# A minibinder for a nucleotidyltransferase family protein

The target is a nucleotidyltransferase family protein from Actinomycetes, possibly a single domain of it.

Target sequence: MLVSAVRTGHAAGLTQRQIADAVGRSQPEVSRLLRFHSTTPLGQRLQRRRPQVLEILRKAGVTNPRVFGSVARGEDHEDSDIDLLVDLPEGFGLLSLSRLEGQVADALGTRVDIIPASALRANISRSALADAVPL

Starting binder sequence: SLTMRERLDAIKEAFKALMAYLQEELERAEREGDEELAERVRRMKRRVDEMYAEFMQIRVLWKLNGGGDDEEEAQ

A model of the two together, with the target as the first chain:
Amino acid sequence: MLVSAVRTGHAAGLTQRQIADAVGRSQPEVSRLLRFHSTTPLGQRLQRRRPQVLEILRKAGVTNPRVFGSVARGEDHEDSDIDLLVDLPEGFGLLSLSRLEGQVADALGTRVDIIPASALRANISRSALADAVPL
Amino acid sequence: SLTMRERLDAIKEAFKALMAYLQEELERAEREGDEELAERVRRMKRRVDEMYAEFMQIRVLWKLNGGGDDEEEAQ
């Protein structure tokens, strides 16, 4: 199946262009297939609100958002947090991070935890990235 | 009687409140020219930042180990 083949190629370390060539699709389509998607109500809300979330993060200079945790695994419940792993610009502090979390939580109507990848020890960062799906 | 998620959220909120308080104290000390107090507050802010970074590791480990499963304990 197309989604399975795309994900297998990604897990094997192929670039999105290499995957697109191998499965006979465009690179934008492969990119879209590798992004976060879900069948749960909370995960689907994140999908619907993706443009708003991305704009909030962009305005703050925050990049490379990825979903991890229960929502990324499709194991979320209505009361689950949405967990995001991000890259922060220089000098981004705890108060700015707290403000950003509030803005994203308001856009999503639920609790959000925004974790800077640079704040994690290497082994924990690797485990979180292995779980993570690009937003 | 709090769930693990509620406990971790409460700790997170306590860190955020402490950082806001220390920022206010720093600004006040700077306005009043009390450089000795200002330097002590700056030092405390650095320590709180370090503690929050370690707390972040704990939160992430909890989430990676199925951290949504504690929701039933509040009943």
């Amino acid at each position: 199946m197309l989604v399975s083949a795309v994900r297998t190629g990604h897990a094997a370390g192929l670039t999105q262009r290499q995957i697109a060539d191998a499965v006979g699709r465009s690179q934008p389509e492969v990119s879209r297939l590798l992004r976060f998607h879900s069948t749960t109500p909370l995960g689907q809300r994140l999908q619907r609100r993706r443009p708003q979330v991305l704009e909030i993060l962009r305005k703050a200079g925050v990049t490379n958002p990825r979903v991890f945790g229960s929502v990324a695994r499709g194991e979320d419940h209505e009361d689950s947090d949405i967990d995001l792993l991000v890259d922060l610009p220089e000098g981004f502090g705890l108060l700015s991070l707290s403000r950003l979390e509030g803005q994203v939580a308001d856009a999503l109507g639920t609790r959000v935890d925004i974790i800077p990848a640079s704040a994690l020890r290497a082994n924990i960062s690797r485990s979180a990235l292995a779980d993570a799906v690009p937003l | 009687s709090l769930t693990m998620r509620e406990r971790l959220d409460a700790i997170k909120e306590a860190f955020k409140a402490l950082m806001a308080y220390l920022q206010e104290e720093l600004e006040r000390a700077e306005r009043e020219g009390d450089e000795e107090l200002a330097e002590r507050v700056r030092r405390m802010k650095r320590r709180v930042d370090e503690m929050y970074a370690e707390f972040m590791q704990i939160r992430v480990l909890w989430k990676l180990n199925g951290g949504g499963d504690d929701e039933e304990e509040a009943q």

The structures and binding effects described here may be plausible, but all are computed and none is measured.

## The second helix and its target contacts

The starting binder is our first template. One variant swaps D to M at position 49, E to P at position 54, R to Q at position 59 and E to R at position 71. D49 grazes the target's L94, E54 forms a salt bridge with target R121, R59 pairs with target D81 and D113, and E71 has no steady partner. With these swaps, affinity is expected to stay put, so the template stands. M49 packs against L94 while the salt bridges from 54 and 59 disappear; gains and losses may cancel.

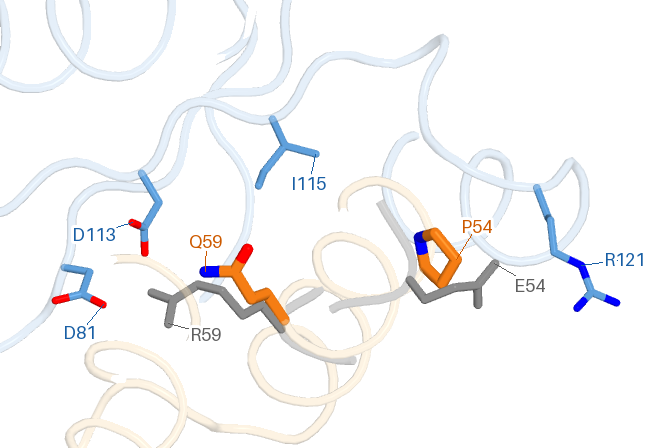
R to Q at position 59 and E to P at position 54 near target D81, D113, I115 and R121, with old side chains gray, new ones orange and target residues blue. These views use one predicted model apiece and draw its polar contacts as dashes; the discussion ignores those that don't recur across predictions.

Next come V to S at position 60 and E to K at position 71. V60 rests on the target's F68, I115, L120 and I124; E71 makes no lasting contact. According to the prediction, the pair makes the binder far worse at holding the target. S60 only brushes I115 and L120, and K71 finds no partner. The likely cause is a small polar group in a site suited to a hydrophobic one.

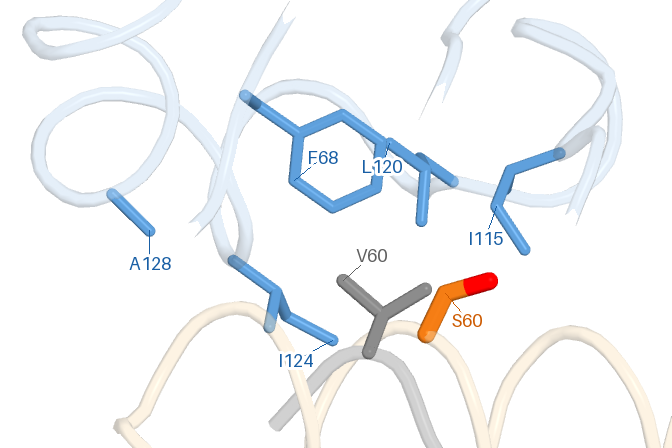
V to S at position 60, with target F68, I115, L120, I124 and A128.

Consider Y to Q at position 52 with L to Y at position 61. Y52 lies against target L94, and L61 against target I124. This variant is predicted to bind about as strongly as the template and is not kept. Q52 hardly reaches L94 and Y61 loses contact, suggesting that neither original side chain is indispensable.

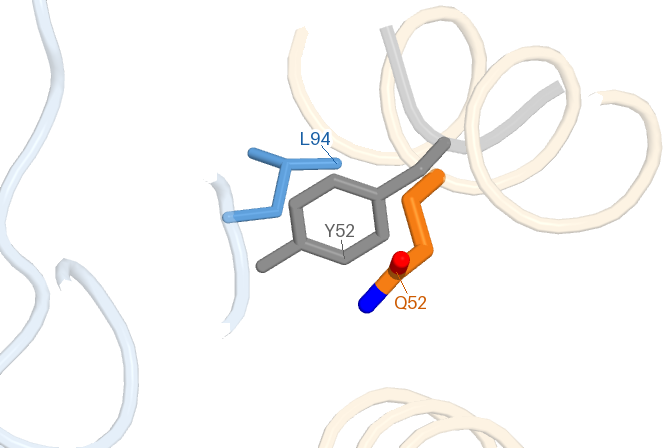
Y to Q at position 52, beside target L94.

## The first helix and the target's D81 and L95

Now swap R to K at position 5, where the arginine sits near a like charge, target R111. Carrying this swap, the binder is predicted to bind better, and it becomes the template. K5 is still near R111 but adds a salt bridge to target D81, a plausible source of the gain. The binder's D49 also picks up a hydrogen bond to the backbone of target L94.

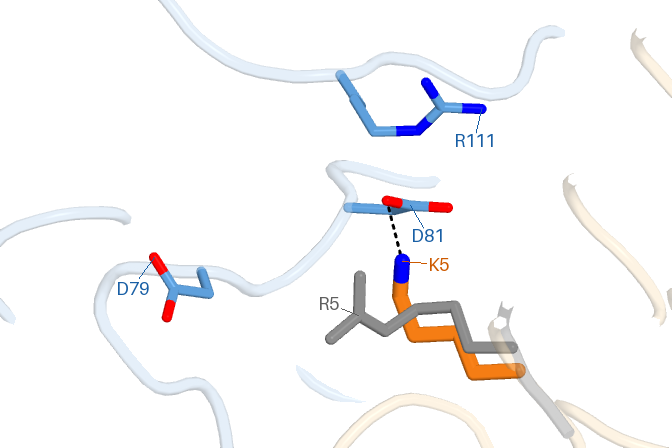
R to K at position 5, with target D79, D81 and R111.

Binder Q23 packs against target L95. Swapping Q to M at position 23 is computed to be neutral for binding, and the template stays. Methionine covers the same leucine while the binder's M19 loses touch with it, so the greasier side chain seems to add little.

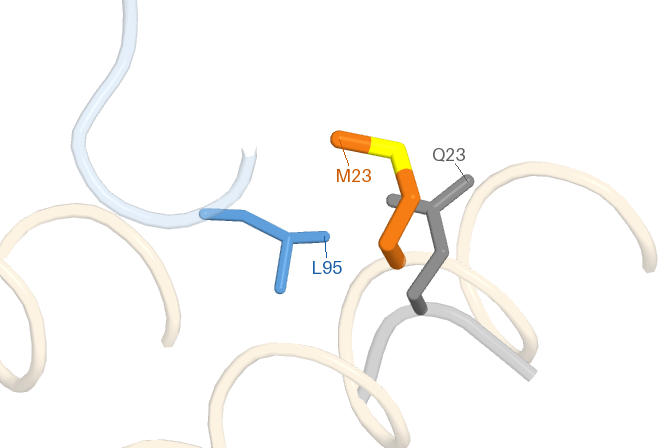
Q to M at position 23, beside target L95.

## Around the target's L94 and its charged residues

With Y to G at position 52, the binder gives up the ring lying on target L94. Affinity is expected to decrease. Glycine makes no steady contact and also tends to destabilize helices. Since glutamine was tolerated here with little contact, helix stability may matter as much as packing.

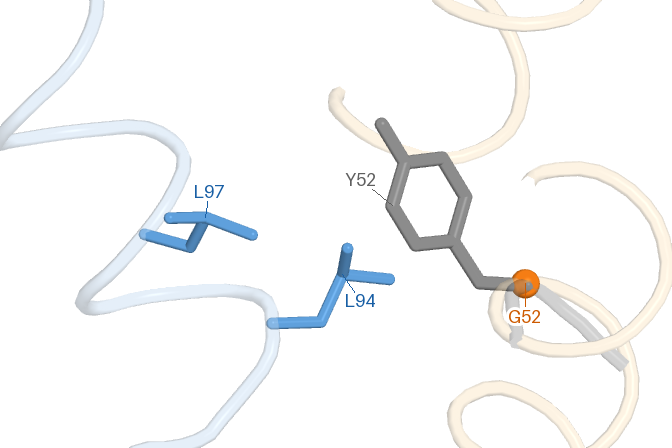
Y to G at position 52, with target L94 and L97.

One variant combines K to R at position 16, R to A at position 59, K to R at position 63 and D to E at position 69. K16 touches target S98, R59 pairs with target D113, and D69 hydrogen-bonds to target S70 and S80. K63 lies on target F68, bridges to D83 and D113, and makes a backbone hydrogen bond with R73. The prediction is a much weaker hold on the target. R16 gains a salt bridge to target E101, E69 keeps its hydrogen bonds, and A59 loses contact. R63 still pairs with the aspartates but leaves F68 and R73. The losses at 59 and 63 are plausible causes, though neither is isolated.

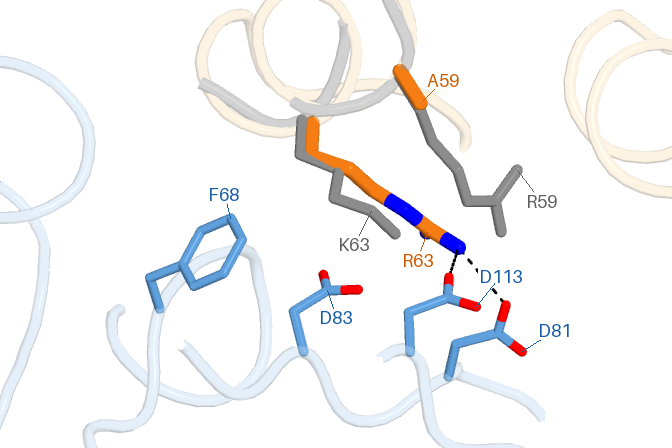
K to R at position 63 and R to A at position 59, with target F68, D81, D83 and D113.

Swapping E to D at position 54 shortens the side chain that pairs with target R121. This variant is predicted to bind less strongly. D54 makes no steady contact, apparently lacking the reach. That cannot be the whole explanation, because the earlier proline variant lost the same bridge with no net predicted cost, albeit alongside other swaps.

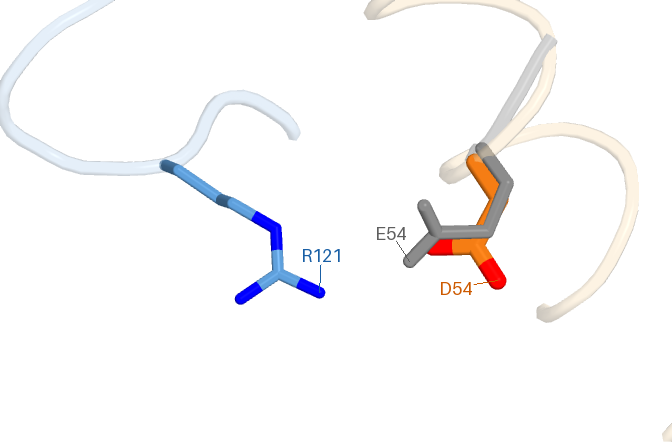
E to D at position 54, beside target R121.

Binder D49 hydrogen-bonds to the backbone of target L94. Carrying D to F at position 49, the binder is expected to bind worse than the template. The ring packs on L94 but cannot make that bond. Methionine was tolerated here in combination, so the ring's rigid bulk may be part of the trouble.

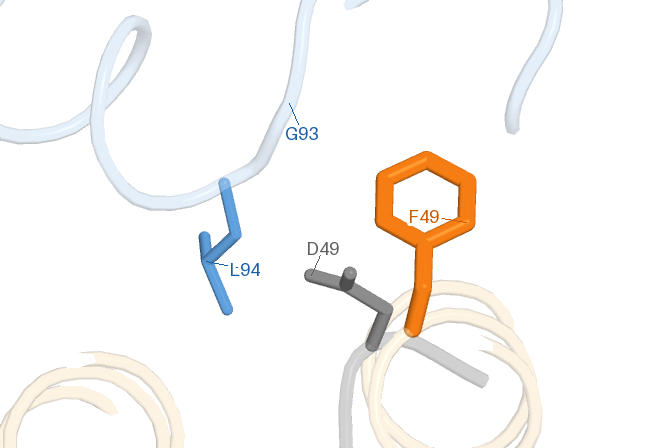
D to F at position 49, with target G93 and L94.

Take Y to W at position 52 together with D to Q at position 69. Y52 leans on target L94, and D69, in a loop, hydrogen-bonds to target S70 and S80. The pair is modelled as detrimental to binding. W52 still meets L94, whereas Q69 abandons both serines and lies against target E75. The lost hydrogen bonds may be responsible, but so may the larger ring.

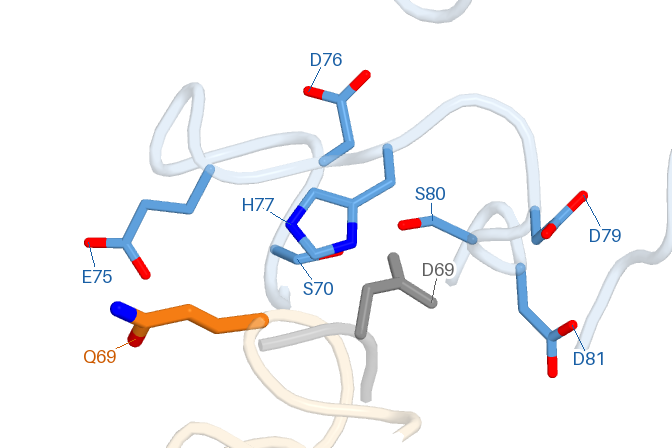
D to Q at position 69, with target S70, E75, D76, H77, D79, S80 and D81.

Binder K12 forms salt bridges with target E101 and D113. With K to F at position 12, the computed affinity falls. Phenylalanine finds no steady partner, which suggests that this acidic spot calls for a positive charge.

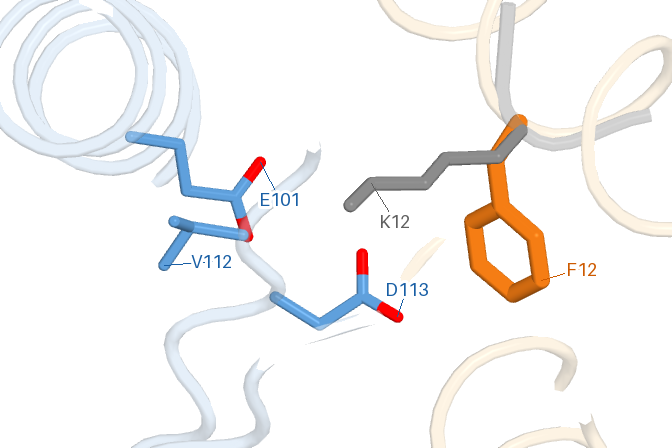
K to F at position 12, with target E101, V112 and D113.

Now swap E to Q at position 54 and R to V at position 59, removing the charges that pair with target R121 and D113, respectively. According to the prediction, the binder becomes worse at holding the target. Q54 only skims R121 and V59 loses contact. The first variant gave up these bridges too, so their value may depend on the replacements and the accompanying swaps.

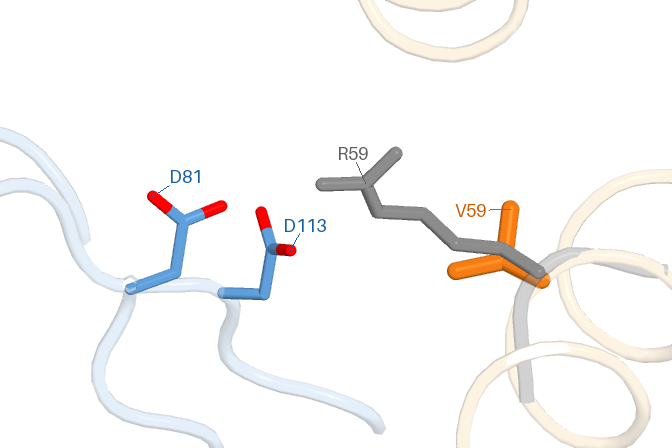
R to V at position 59, with target D81 and D113.

In the template, binder E13 pairs with target R111. The variant with E to A at position 13 is expected to bind about as strongly, and is not carried forward. The bridge vanishes, perhaps cheaply because the binder's D9 also serves R111.

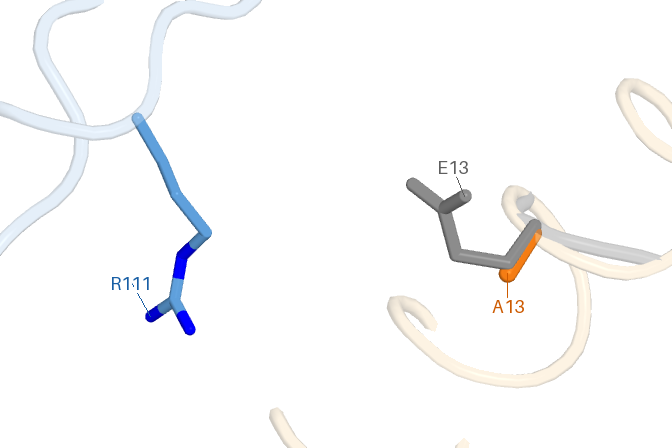
E to A at position 13, beside target R111.

## The target's A119 to R121 and G93 to S98

Consider D to E at position 49 with Q to N at position 57. D49 bonds to the backbone of target L94. Q57 hydrogen-bonds to the backbone of target A119 and R121 and packs on L120 and I124. Carrying both swaps, the binder is predicted to bind better, and this is the new template. The longer E49 keeps its bond and adds packing on target G93 and L94, while N57 preserves the glutamine's contacts. The added packing may help, but the swaps are not tested separately.

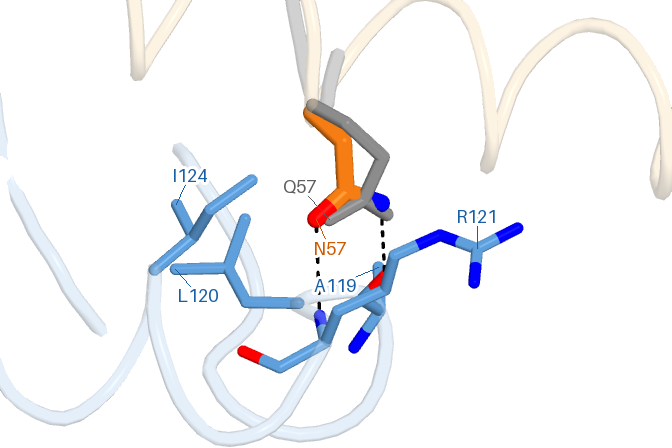
Q to N at position 57, with target A119, L120, R121 and I124.

Next are A to Q at position 53 and N to D at position 57. A53 grazes target A119, while N57 bonds to the backbone there and at R121. These swaps are computed to be detrimental to binding. Q53 adds no real contact, and D57 loses both the bond to A119 and the packing on target L120. An amide can donate a hydrogen bond and a carboxylate cannot, which may explain the loss.

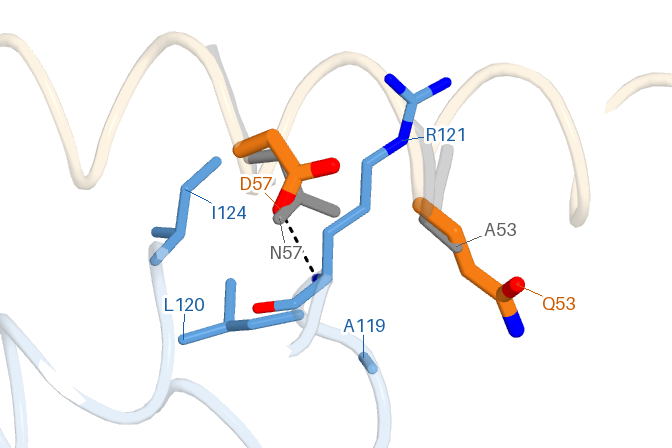
N to D at position 57 and A to Q at position 53, with target A119, L120, R121 and I124.

Another variant swaps K to T at position 5, E to A at position 49, E to N at position 54 and N to W at position 57. The old residues engage, in order, the target's D81, its G93 and L94, its R121, and its backbone at A119 and R121. Affinity is expected to drop sharply. T5 and A49 lose contact, N54 has a hydrogen bond in place of its salt bridge, and W57 packs on target R121 and I124 without the backbone bonds. The losses probably accumulate.

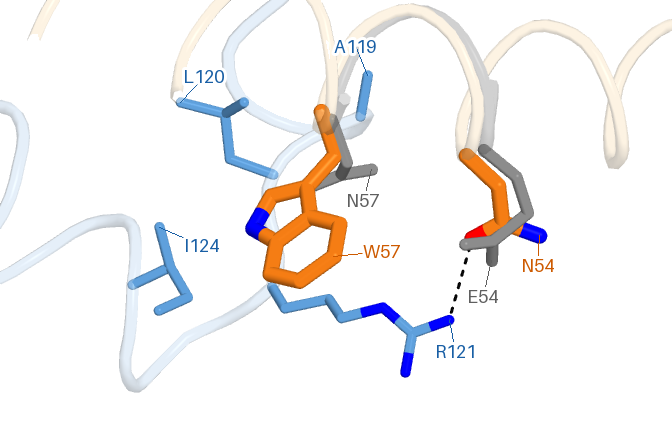
N to W at position 57 and E to N at position 54, with target A119, L120, R121 and I124.

Now take E to S at position 49 and A to S at position 53. E49 holds target G93 and L94, and A53 lightly touches target A119. The pair is predicted to weaken the binder's grip. S53 is as marginal as the alanine, but S49 loses contact altogether, so insufficient reach at 49 is the likelier cause.

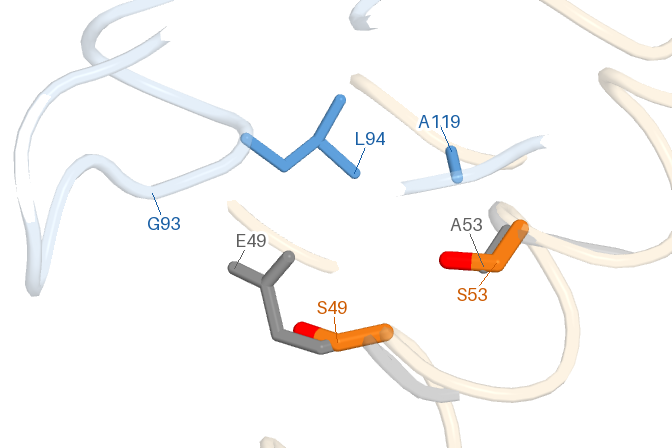
E to S at position 49 and A to S at position 53, with target G93, L94 and A119.

Consider K to Q at position 16, A to D at position 53, M to L at position 56 and D to L at position 70. K16 packs and hydrogen-bonds with target S98, A53 grazes target A119, M56 rests on target P116, and D70 has no steady partner. This variant is predicted to bind more strongly, and it becomes the template. Q16 keeps S98 and adds packing on target L94, D53 settles against A119, L56 stays on P116, and L70 remains out of contact. Closer packing may explain the gain, though no single swap can be credited.

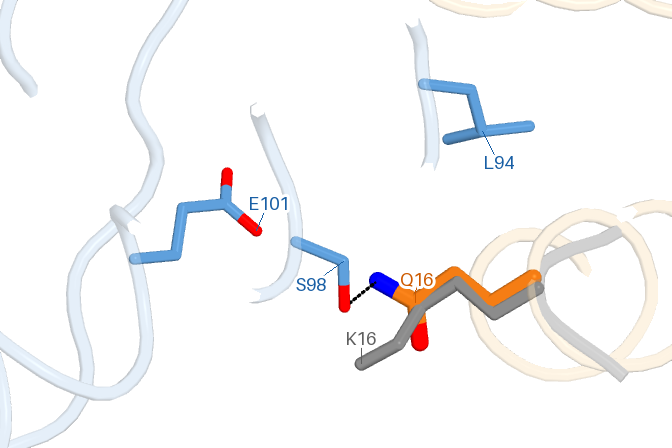
K to Q at position 16, with target L94, S98 and E101.

## The interface as a whole

This last template is the best design overall, with a confidently modelled interface and far better predicted binding than the start. It carries the new residues K5, Q16, E49, D53, L56, N57 and L70.

Final binder sequence: SLTMKERLDAIKEAFQALMAYLQEELERAEREGDEELAERVRRMKRRVEEMYDEFLNIRVLWKLNGGGDLEEEAQ

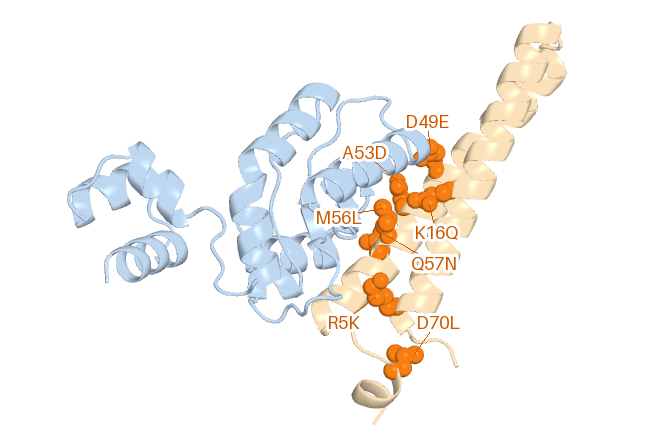
The final complex, with the target pale blue, the binder pale orange and side chains that differ from the start as orange spheres.

The predictions favor a hydrophobic residue such as valine at binder position 60, against the target's F68, I115, L120 and I124. They favor lysines at 5, 12 and 63 and, less certainly, arginine at 59, facing the target's acidic D81, D83, E101 and D113. Glutamate at 49 and asparagine at 57 combine packing with hydrogen bonds to the target's backbone, and glutamate at 54 reaches target R121. Binder positions 13, 23 and 61 appear more forgiving.

The models argue against glycine at 52, phenylalanine at 12 or 49, and aspartate at 54. From combined swaps, and so with less certainty, they also discourage serine at 60, short side chains at 49, and aspartate or tryptophan at 57.